Fitting an antibody Fv to a helical surface of TnpV

The chemical problem at this site on the TnpV protein was one of mixed character. Aromatic side chains lay on a mostly helical surface among lysines, glutamates and amides. Burying such rings is generally favorable, but an antibody that covers them may also strip water from their polar neighbors, which then need new partners.

The target sequence was: MESENHLDEEYQERNFKLLTQTRRGVGMYEELRYNYLKENKQELFSELFFQGKLNEHLAAVEQSARNRLDQIIRCLLVKHPAPDKNAKPLSWAQHMNKMTAAAREIVIQELIYN

The starting Fv was: VH: QVQLVQSGAEVKKPGSSVKVSCKASGGSSGLLVISWVRQAPGQGLEWMGWIILEYRFENYAQKFQGRVIITADESSNTAYMELNSLKSEDTAVYYCAKPRQRRISPGGSYEYSGLVIWGQGTMVTVSS VL: DIVLTQTPLSLPVSLGDQASISCRSSQSLLSSNGKTYLHWYLQKPGQSPKLLIYKVSDRESGVPDRFSGSGSGTDFTLKISRVEAEDLGVYFCSQLSSKGIITFGAGTKLELK

Here is the predicted structure of the unmutated complex.
């Protein structure tokens, strides 16, 4: 039972915190929403722009997407525990990237492409 | 103050295309929105569409949908209006114009209102 | 599309007269933000249109106070208290919708009797 770190929620929370410390804040979801609106929701884009609400909308979507991403990654790490970072650093990095990519795809469908 | 300078007059045959340029100079805060408006001799004003240059995002009046292409070159602050499949009834003066804009929020949002800056107009004559 | 109907289409005046031009829209121009984007332009012969009044009643910089705009909903009016020679030309009303669609009235020609 010494290796319960892979199933321990506190250990997976530390892995999540390590992931977030190495991740740079970017406006990726803002850019995705912007492009999606321009290409697929042109009336809404125009309304937001001429009402002076476009920047506010994009910022709100970015924040909501980042919050949702963190929630989903935490859930994924509980279901799919990461390997020990110290023992298998490359496997750890690959696992964390896989979880992040899966969570990002979910966030995009839920909050960006609607 | 912003000035809009348009390309020179053109004479075209029916079925051809014309592309009019509109260069903004004098600097501007915020985003540059350019509308295109035409006026046939002795007639009123018709809005054709606009473009937000920095976003490369355009919208067209329904009448011109499918025949007009509005584009921009952000690096030169120039908007273009191309009208295809010209007919004699397309003979007009073509204007570019910029709306009045006013900052309305700390986040840098703008209110857009009447067309305050107009280009000098470009006469396009379509004759058979 | 929002249709703007101007009356009269021709307005003959003497210098010094009051002039009044009507613009009626096919639907209310009151935006959800509580503002109305109804504008007035003057086009003098051989010139580009010039913005006179924006948002119903606000005068653009350099426009004399003898010009005034009023109205709400579907009915709008431009008044000139004392017509001067420089005021002659064609007046257009225009609206900007919340979706960025612009339409113009057909114009009112202010001309000497």
């Amino acid at each position: 039972m010494e290796s319960e770190n892979h199933l321990d929620e506190e250990y997976q929370e530390r892995n999540f915190k390590l992931l977030t410390q190495t991740r740079r804040g970017v406006g990726m979801y803002e850019e995705l929403r912007y492009n999606y609106l321009k290409e697929n929701k042109q009336e809404l884009f125009s309304e937001l722009f001429f009402q002076g609400k476009l920047n506010e909308h994009l910022a709100a979507v970015e924040q909501s997407a980042r919050n949702r991403l963190d929630q989903i990654i935490r859930c994924l790490l509980v279901k799919h525990p990461a390997p020990d970072k110290n023992a298998k650093p490359l496997s750890w990095a690959q696992h964390m990237n896989k979880m992040t990519a899966a969570a990002r795809e979910i966030v995009i469908q839920e909050l960006i492409y609607n | 103050q912003v000035q809009l300078v348009q390309s020179g007059a053109e004479v075209k045959k029916p079925g051809s295309s014309v592309k009019v340029s509109c260069k903004a100079s004098g600097g501007s805060s915020g985003l540059l929105v350019i509308s295109w408006v035409r006026q046939a001799p002795g007639q009123g004003l018709e809005w054709m569409g606009w473009i937000i240059l920095e976003y490369r995002f355009e919208n067209y009046a329904q009448k011109f949908q499918g025949r007009v292409i509005i584009t921009a070159d952000e690096s030169s602050n120039t908007a273009y209006m191309e009208l295809n499949s010209l007919k004699s009834e397309d003979t007009a003066v073509y204007y570019c114009a910029k709306p009045r804009q006013r900052r309305i929020s700390p986040g840098g949002s703008y209110e857009y209102s009447g067309l305050v800056i107009w280009g000098q107009g470009t006469m396009v004559t379509v004759s058979s | 599309d929002i249709v703007l109907t101007q009356t009269p289409l021709s307005l003959p005046v003497s210098l010094g007269d009051q002039a009044s031009i009507s613009c009626r829209s096919s639907q209310s121009l009151l935006s959800s933000n509580g503002k109305t984007y109804l504008h007035w332009y003057l086009q003098k012969p051989g010139q580009s249109p010039k913005l006179l009044i924006y948002k119903v009643s606000d005068r653009e910089s350099g426009v004399p106070d003898r010009f005034s705009g009023s109205g709400s909903g579907t009915d709008f009016t431009l008044k000139i208290s004392r017509v001067e020679a420089e005021d002659l030309g064609v007046y257009f009303c225009s609206q900007l919708s919340s979706k960025g669609i612009i339409t113009f009235g057909a114009g009112t020609k202010l001309e000497l009797k």

All structures and binding outcomes here were predictions from modeled complexes, and none was measured. Antibody residues carry H: or L: for the heavy or light chain and are numbered sequentially along each chain; residues without a prefix belong to the target.

In the starting model, H:Leu31, H:Val33 and H:Ile52 gathered around Phe49, H:Trp50 and L:Leu96 met Phe50, and H:Tyr112 touched both rings. H:Tyr55 and H:Phe57 lay against Phe45 and its neighbors, H:Ile104 and H:Ser109 reached Gly52, and L:Lys99 formed a salt bridge with Glu43. Each mutant was built on the best design so far, the working design, and compared with it.

The first mutant, H:p.Ser29Phe/L:p.Glu60Leu, was superior by the score and became the working design. Neither position, in CDR-H1 and CDR-L2 respectively, held a consistent contact with the target before or after, and H:Tyr55 lost its packing against Leu54. The contacts did not explain the gain.

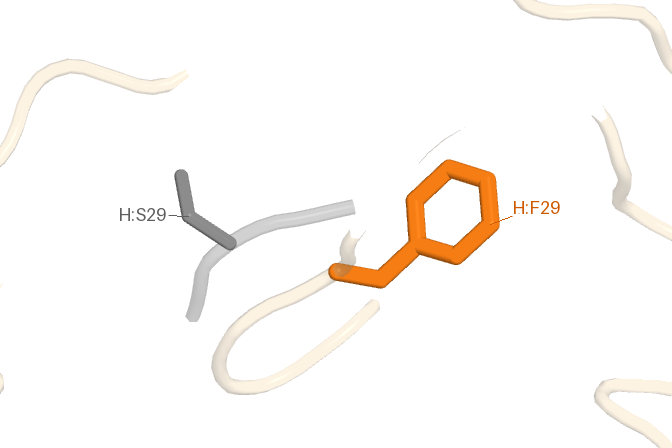
The site of H:p.Ser29Phe, with no target residue near enough to draw; close-ups show old side chains in gray, new ones in orange and target residues in blue. Only one of the repeated predictions is pictured each time, with dashes for its possible hydrogen bonds; some don't hold up in repeat predictions, and the text doesn't count them.

H:p.Val33Leu was predicted to be deleterious and was set aside. This CDR-H1 valine had rested against Phe49, and with leucine the complex could not be modeled reliably. The space beside the ring may have been too tight for a longer side chain.

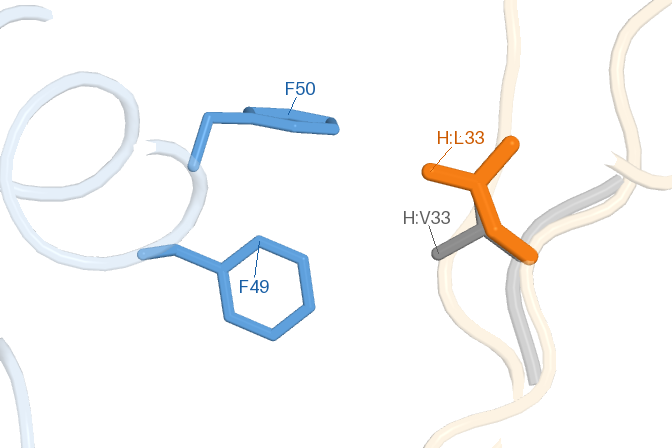
H:p.Val33Leu overlaid on the earlier pose, beside Phe49 and Phe50.

H:p.Ser109Asp, in CDR-H3, was predicted to be strongly beneficial and was kept. The serine had rested against Gly52 and hydrogen-bonded to Asn55. Aspartate did both, extended its packing to Lys53 and Asn55, and added hydrogen bonds to the backbone of Leu54, Asn55 and Glu56. H:Tyr55 also regained Leu54. These backbone groups lay at the start of a helix, where amide NH groups lack partners within the helix and a negative charge is welcome. The carboxylate probably capped that helix end.

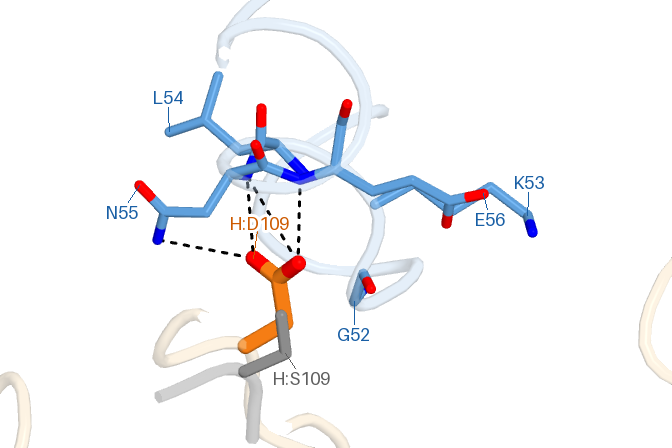
H:p.Ser109Asp with the target stretch from Gly52 to Glu56.

H:p.Gly26Pro/H:p.Phe57Met/L:p.Ser32Val was inferior by the score and was dropped. In CDR-H2, methionine retained Gln42 and Phe45 but lost the phenylalanine's contact with Lys38. The proline gave up a glancing contact with Glu10, while L:Val32 remained marginal at Gln51. New contacts from H:Phe29 to Glu10 and H:Gly107 to Asn55 did not compensate. Losing the broad ring was a plausible cause, though it was not isolated.

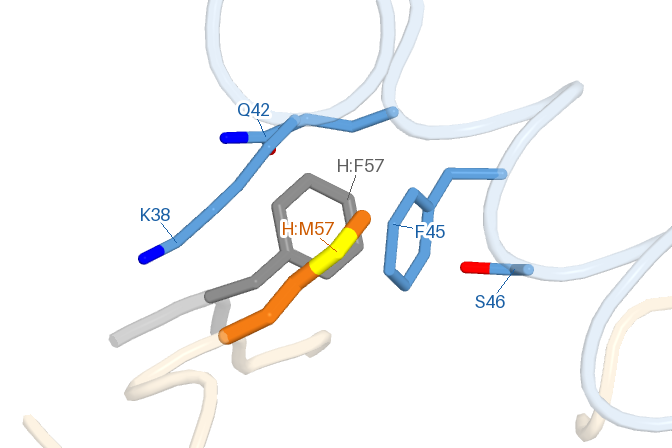
H:p.Phe57Met with Lys38, Gln42, Phe45 and Ser46.

The prediction for H:p.Ile52Ala/H:p.Val116His was strongly deleterious, so the working design stood. Alanine in CDR-H2 still touched Phe49, and the CDR-H3 position made no lasting target contact as valine or histidine. The antibody shifted, bringing H:Phe57 to Ser46 and the H:Gly107 backbone to Asn55. Alanine may have covered Phe49 less fully, or histidine may have disturbed the base of its loop.

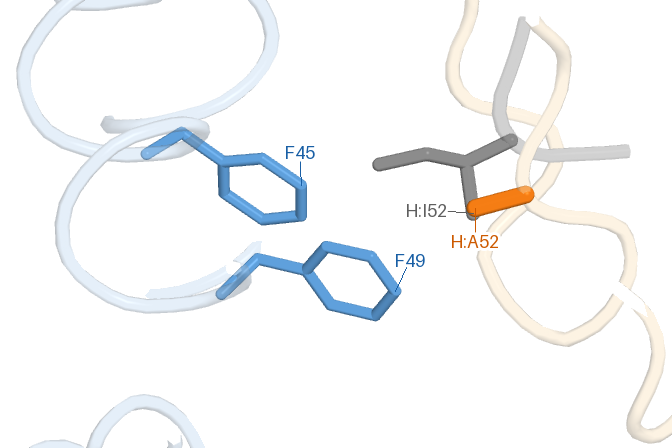
H:p.Ile52Ala beside Phe45 and Phe49.

H:p.Gly26Lys/H:p.Phe57Tyr/H:p.Asp109Glu was far inferior by the score and was discarded. No dependable pose emerged, so the new contacts could not be read. Glutamate preserved the charge, but its extra methylene may have carried the carboxylate past the helix end. The added hydroxyl near Lys38, Gln42 and Phe45, or the CDR-H1 lysine, could also have contributed.

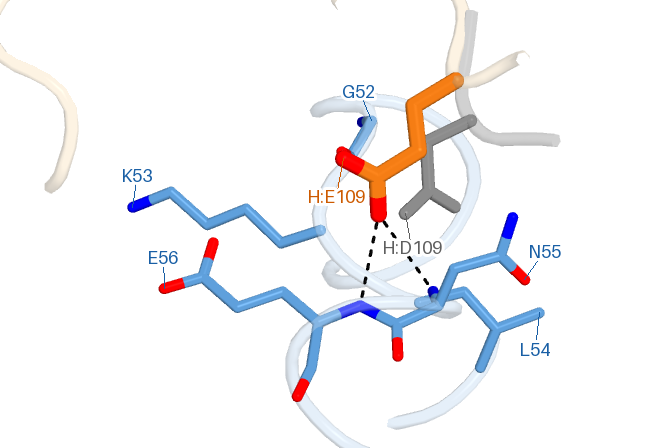
H:p.Asp109Glu with Gly52, Lys53, Leu54, Asn55 and Glu56.

H:p.Asp109Tyr/L:p.Ser98His was predicted to be deleterious and was not retained. Tyrosine lay against Asn55 but made none of the aspartate's hydrogen bonds. In CDR-L3, histidine packed against Glu47, which serine had only grazed, while neighboring L:Lys99 lost its salt bridge to Glu43. H:Tyr55 also left Leu54. These losses seemed to outweigh the gains elsewhere, including a backbone hydrogen bond between H:Tyr110 and Gly52.

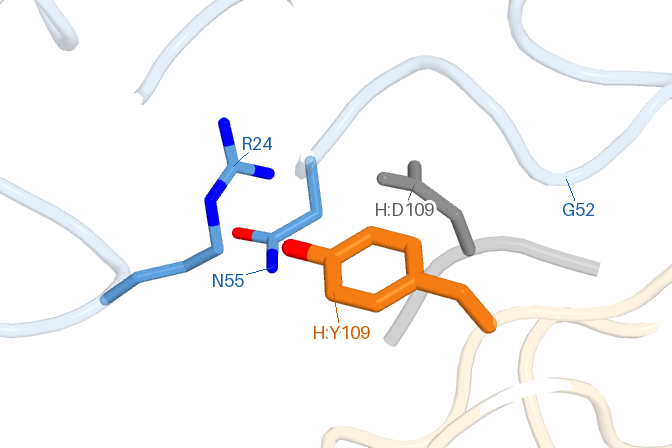
H:p.Asp109Tyr with Arg24, Gly52 and Asn55.

With H:p.Ser28Leu/H:p.Tyr112Leu the design was inferior by the score, and neither mutation was kept. H:Leu28 found Arg14, and H:Leu112 in CDR-H3 still met Phe49 and Phe50. The pose moved, however, and among other changes H:Phe57 exchanged Lys38 for Ser46. Leucine may have reached both rings without supporting them as a flat aromatic side chain could.

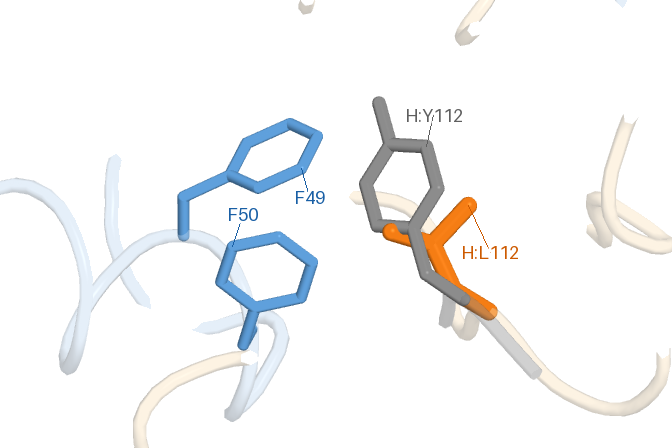
H:p.Tyr112Leu beside Phe49 and Phe50.

H:p.Arg100Ala/H:p.Pro106Ser/H:p.Gly107Phe, all in CDR-H3, was predicted to be beneficial and became the working design. Where glycine had only brushed Asn55, phenylalanine lay across Asn55, Glu56 and Ala59. Serine traded the proline's packing on Phe16 for a faint contact with Arg23, and alanine lost the arginine's marginal approach to Glu9. The ring's added cover of the helix was the likeliest source of the gain, although the three mutations were not separated.

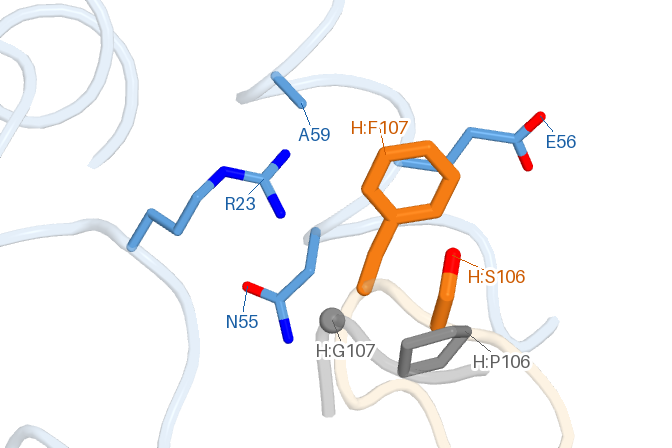
H:p.Gly107Phe and H:p.Pro106Ser with Arg23, Asn55, Glu56 and Ala59.

H:p.Gly30Ser/H:p.Arg56Gln was predicted to be roughly neutral, leaving the working design unchanged. Neither position, in CDR-H1 and CDR-H2, engaged the target consistently with either side chain, which may explain the tolerance. The pose shifted and H:Leu31 lost Phe49 without evident net cost.

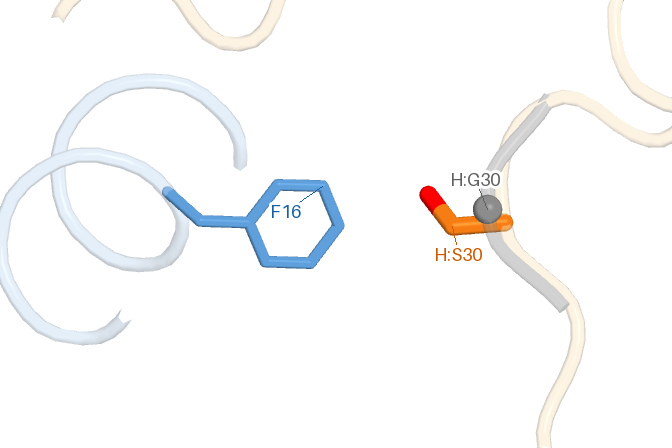
H:p.Gly30Ser near Phe16.

By the score, H:p.Ile52Phe/H:p.Tyr55Glu/H:p.Tyr112Leu was far inferior, and it was rejected. H:Tyr55 in CDR-H2 had nestled among Tyr34, Phe45, Phe49 and Leu54. Glutamate made backbone hydrogen bonds to Tyr34 and Lys38 but packed only against Phe49. H:Phe52 reached both Phe49 and Phe50, while H:Leu112, H:Leu31 and H:Val33 all lost Phe49 in a rearranged interface. Replacing a ring with a charge at this hydrophobic pocket was probably costly, and the bulkier H:Phe52 may have displaced its neighbors.

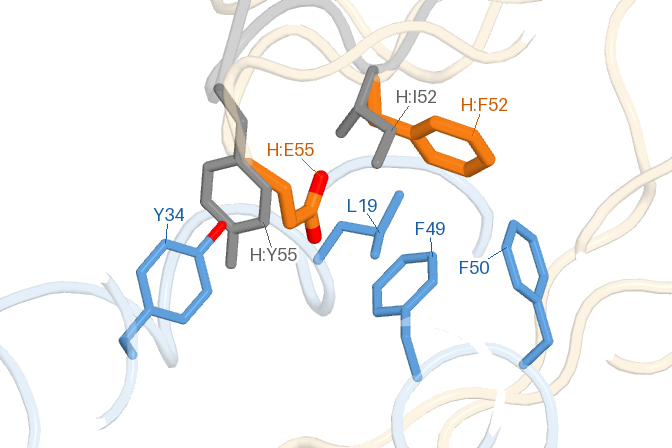
H:p.Tyr55Glu and H:p.Ile52Phe with Leu19, Tyr34, Phe49 and Phe50.

H:p.Glu54Leu/H:p.Tyr112Glu/L:p.Gly100Arg was predicted to be strongly deleterious and was dropped. The antibody could not be placed with confidence. Previously H:Glu54 had grazed Lys17, H:Tyr112 had covered Phe49 and Phe50, and L:Gly100 in CDR-L3 had just reached Phe50. Two new charges beside those rings, one where there had been no side chain, plausibly brought both desolvation and crowding.

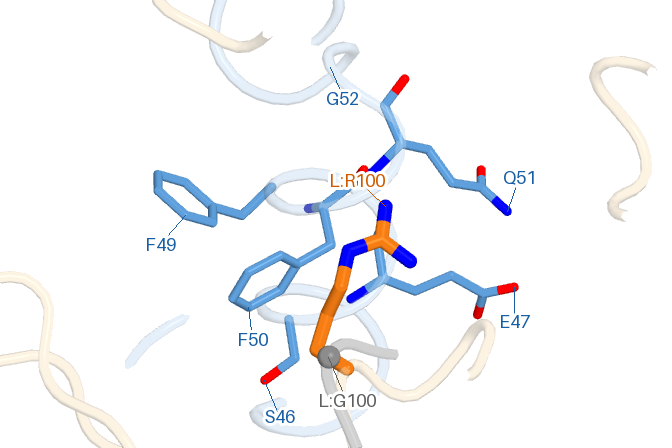
L:p.Gly100Arg overlaid on the earlier pose, with Ser46, Glu47 and Phe49 through Gly52.

H:p.Pro99Leu/H:p.Val116Ala came out inferior by the score and was not carried forward. These positions near the ends of CDR-H3 had lacked stable target contacts; now leucine met Phe50 and alanine grazed Glu4. In the shifted pose H:Tyr55 gained a hydrogen bond to Asn55, but H:Asp109 lost one to that residue and H:Leu31 left Phe49. The original pair may have helped hold the loop in shape.

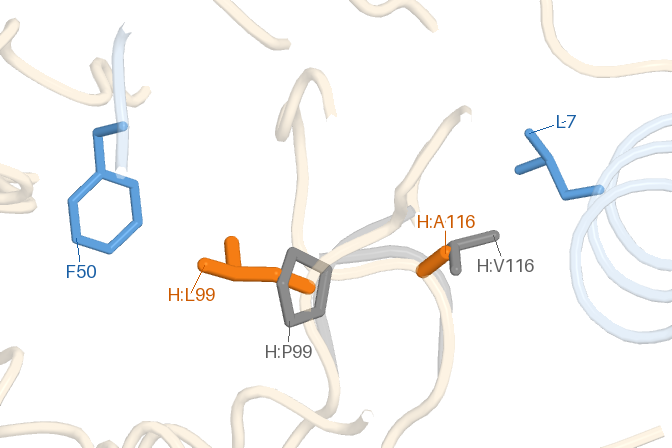
H:p.Pro99Leu and H:p.Val116Ala with Leu7 and Phe50.

A strongly deleterious effect was predicted for H:p.Glu54Asp/H:p.Tyr55Asn/H:p.Asp109Thr, which was discarded. No trustworthy pose was available to interpret. Alongside the conservative change near Lys17, asparagine presumably could not fill the tyrosine's pocket, and threonine lacked the aspartate's charge for the helix end.

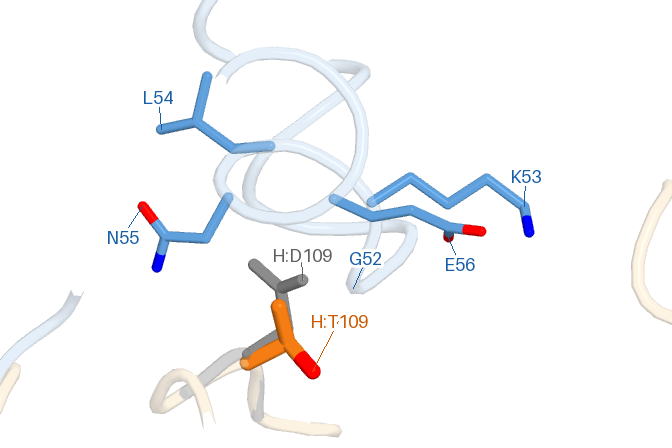
H:p.Asp109Thr overlaid on the earlier pose, with Gly52 through Glu56.

H:p.Leu31Val/H:p.Arg56Trp/H:p.Phe107Asp was inferior by the score, and the working design stayed. The pose shifted, with valine still on Phe49 and tryptophan only skimming Lys38. H:Asp107 made a backbone hydrogen bond to Asn55 but lost the ring's packing across Asn55, Glu56 and Ala59. That loss, perhaps with repulsion from Glu56, was a reasonable explanation.

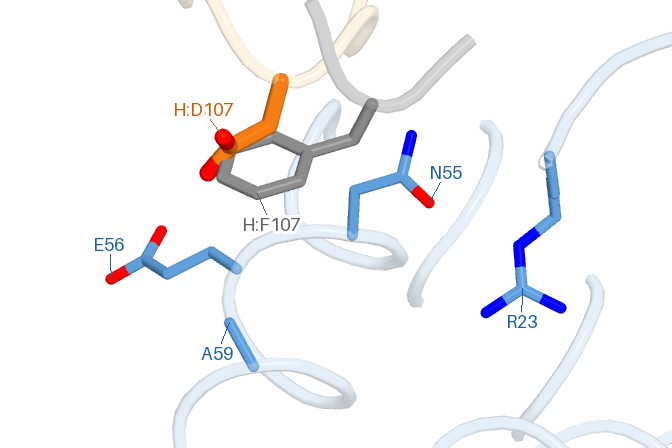
H:p.Phe107Asp with Arg23, Asn55, Glu56 and Ala59.

The best design overall carried H:p.Ser29Phe/H:p.Arg100Ala/H:p.Pro106Ser/H:p.Gly107Phe/H:p.Ser109Asp/L:p.Glu60Leu. It was far superior to the start by the score, and its interface was predicted with confidence.

Its sequence was: VH: QVQLVQSGAEVKKPGSSVKVSCKASGGSFGLLVISWVRQAPGQGLEWMGWIILEYRFENYAQKFQGRVIITADESSNTAYMELNSLKSEDTAVYYCAKPAQRRISSFGDYEYSGLVIWGQGTMVTVSS VL: DIVLTQTPLSLPVSLGDQASISCRSSQSLLSSNGKTYLHWYLQKPGQSPKLLIYKVSDRLSGVPDRFSGSGSGTDFTLKISRVEAEDLGVYFCSQLSSKGIITFGAGTKLELK

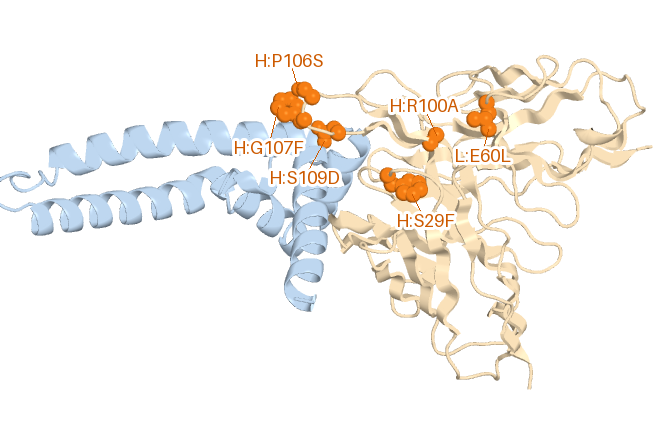
The final complex, with the target pale blue, the antibody pale orange and side chains that differ from the start as orange spheres.

The predictions favored a hydrophobic cover over Phe45, Phe49 and Phe50, built from aromatic H:Trp50, H:Tyr55, H:Phe57 and H:Tyr112 and aliphatic H:Leu31, H:Val33 and H:Ile52, with L:Lys99 pairing with Glu43 at the rim. Their clearest preference, isolated by a single mutation, was for the short carboxylate of H:Asp109 against the backbone of Leu54 to Glu56. A ring farther along that helix, H:Phe107, was also favored, though only on evidence from combined mutations. The predictions argued against lengthening H:Val33 and, less directly, against replacing H:Asp109, trading the interface rings for aliphatic or polar side chains, placing charges beside the target's phenylalanines, or altering H:Pro99 and H:Val116 at the base of CDR-H3.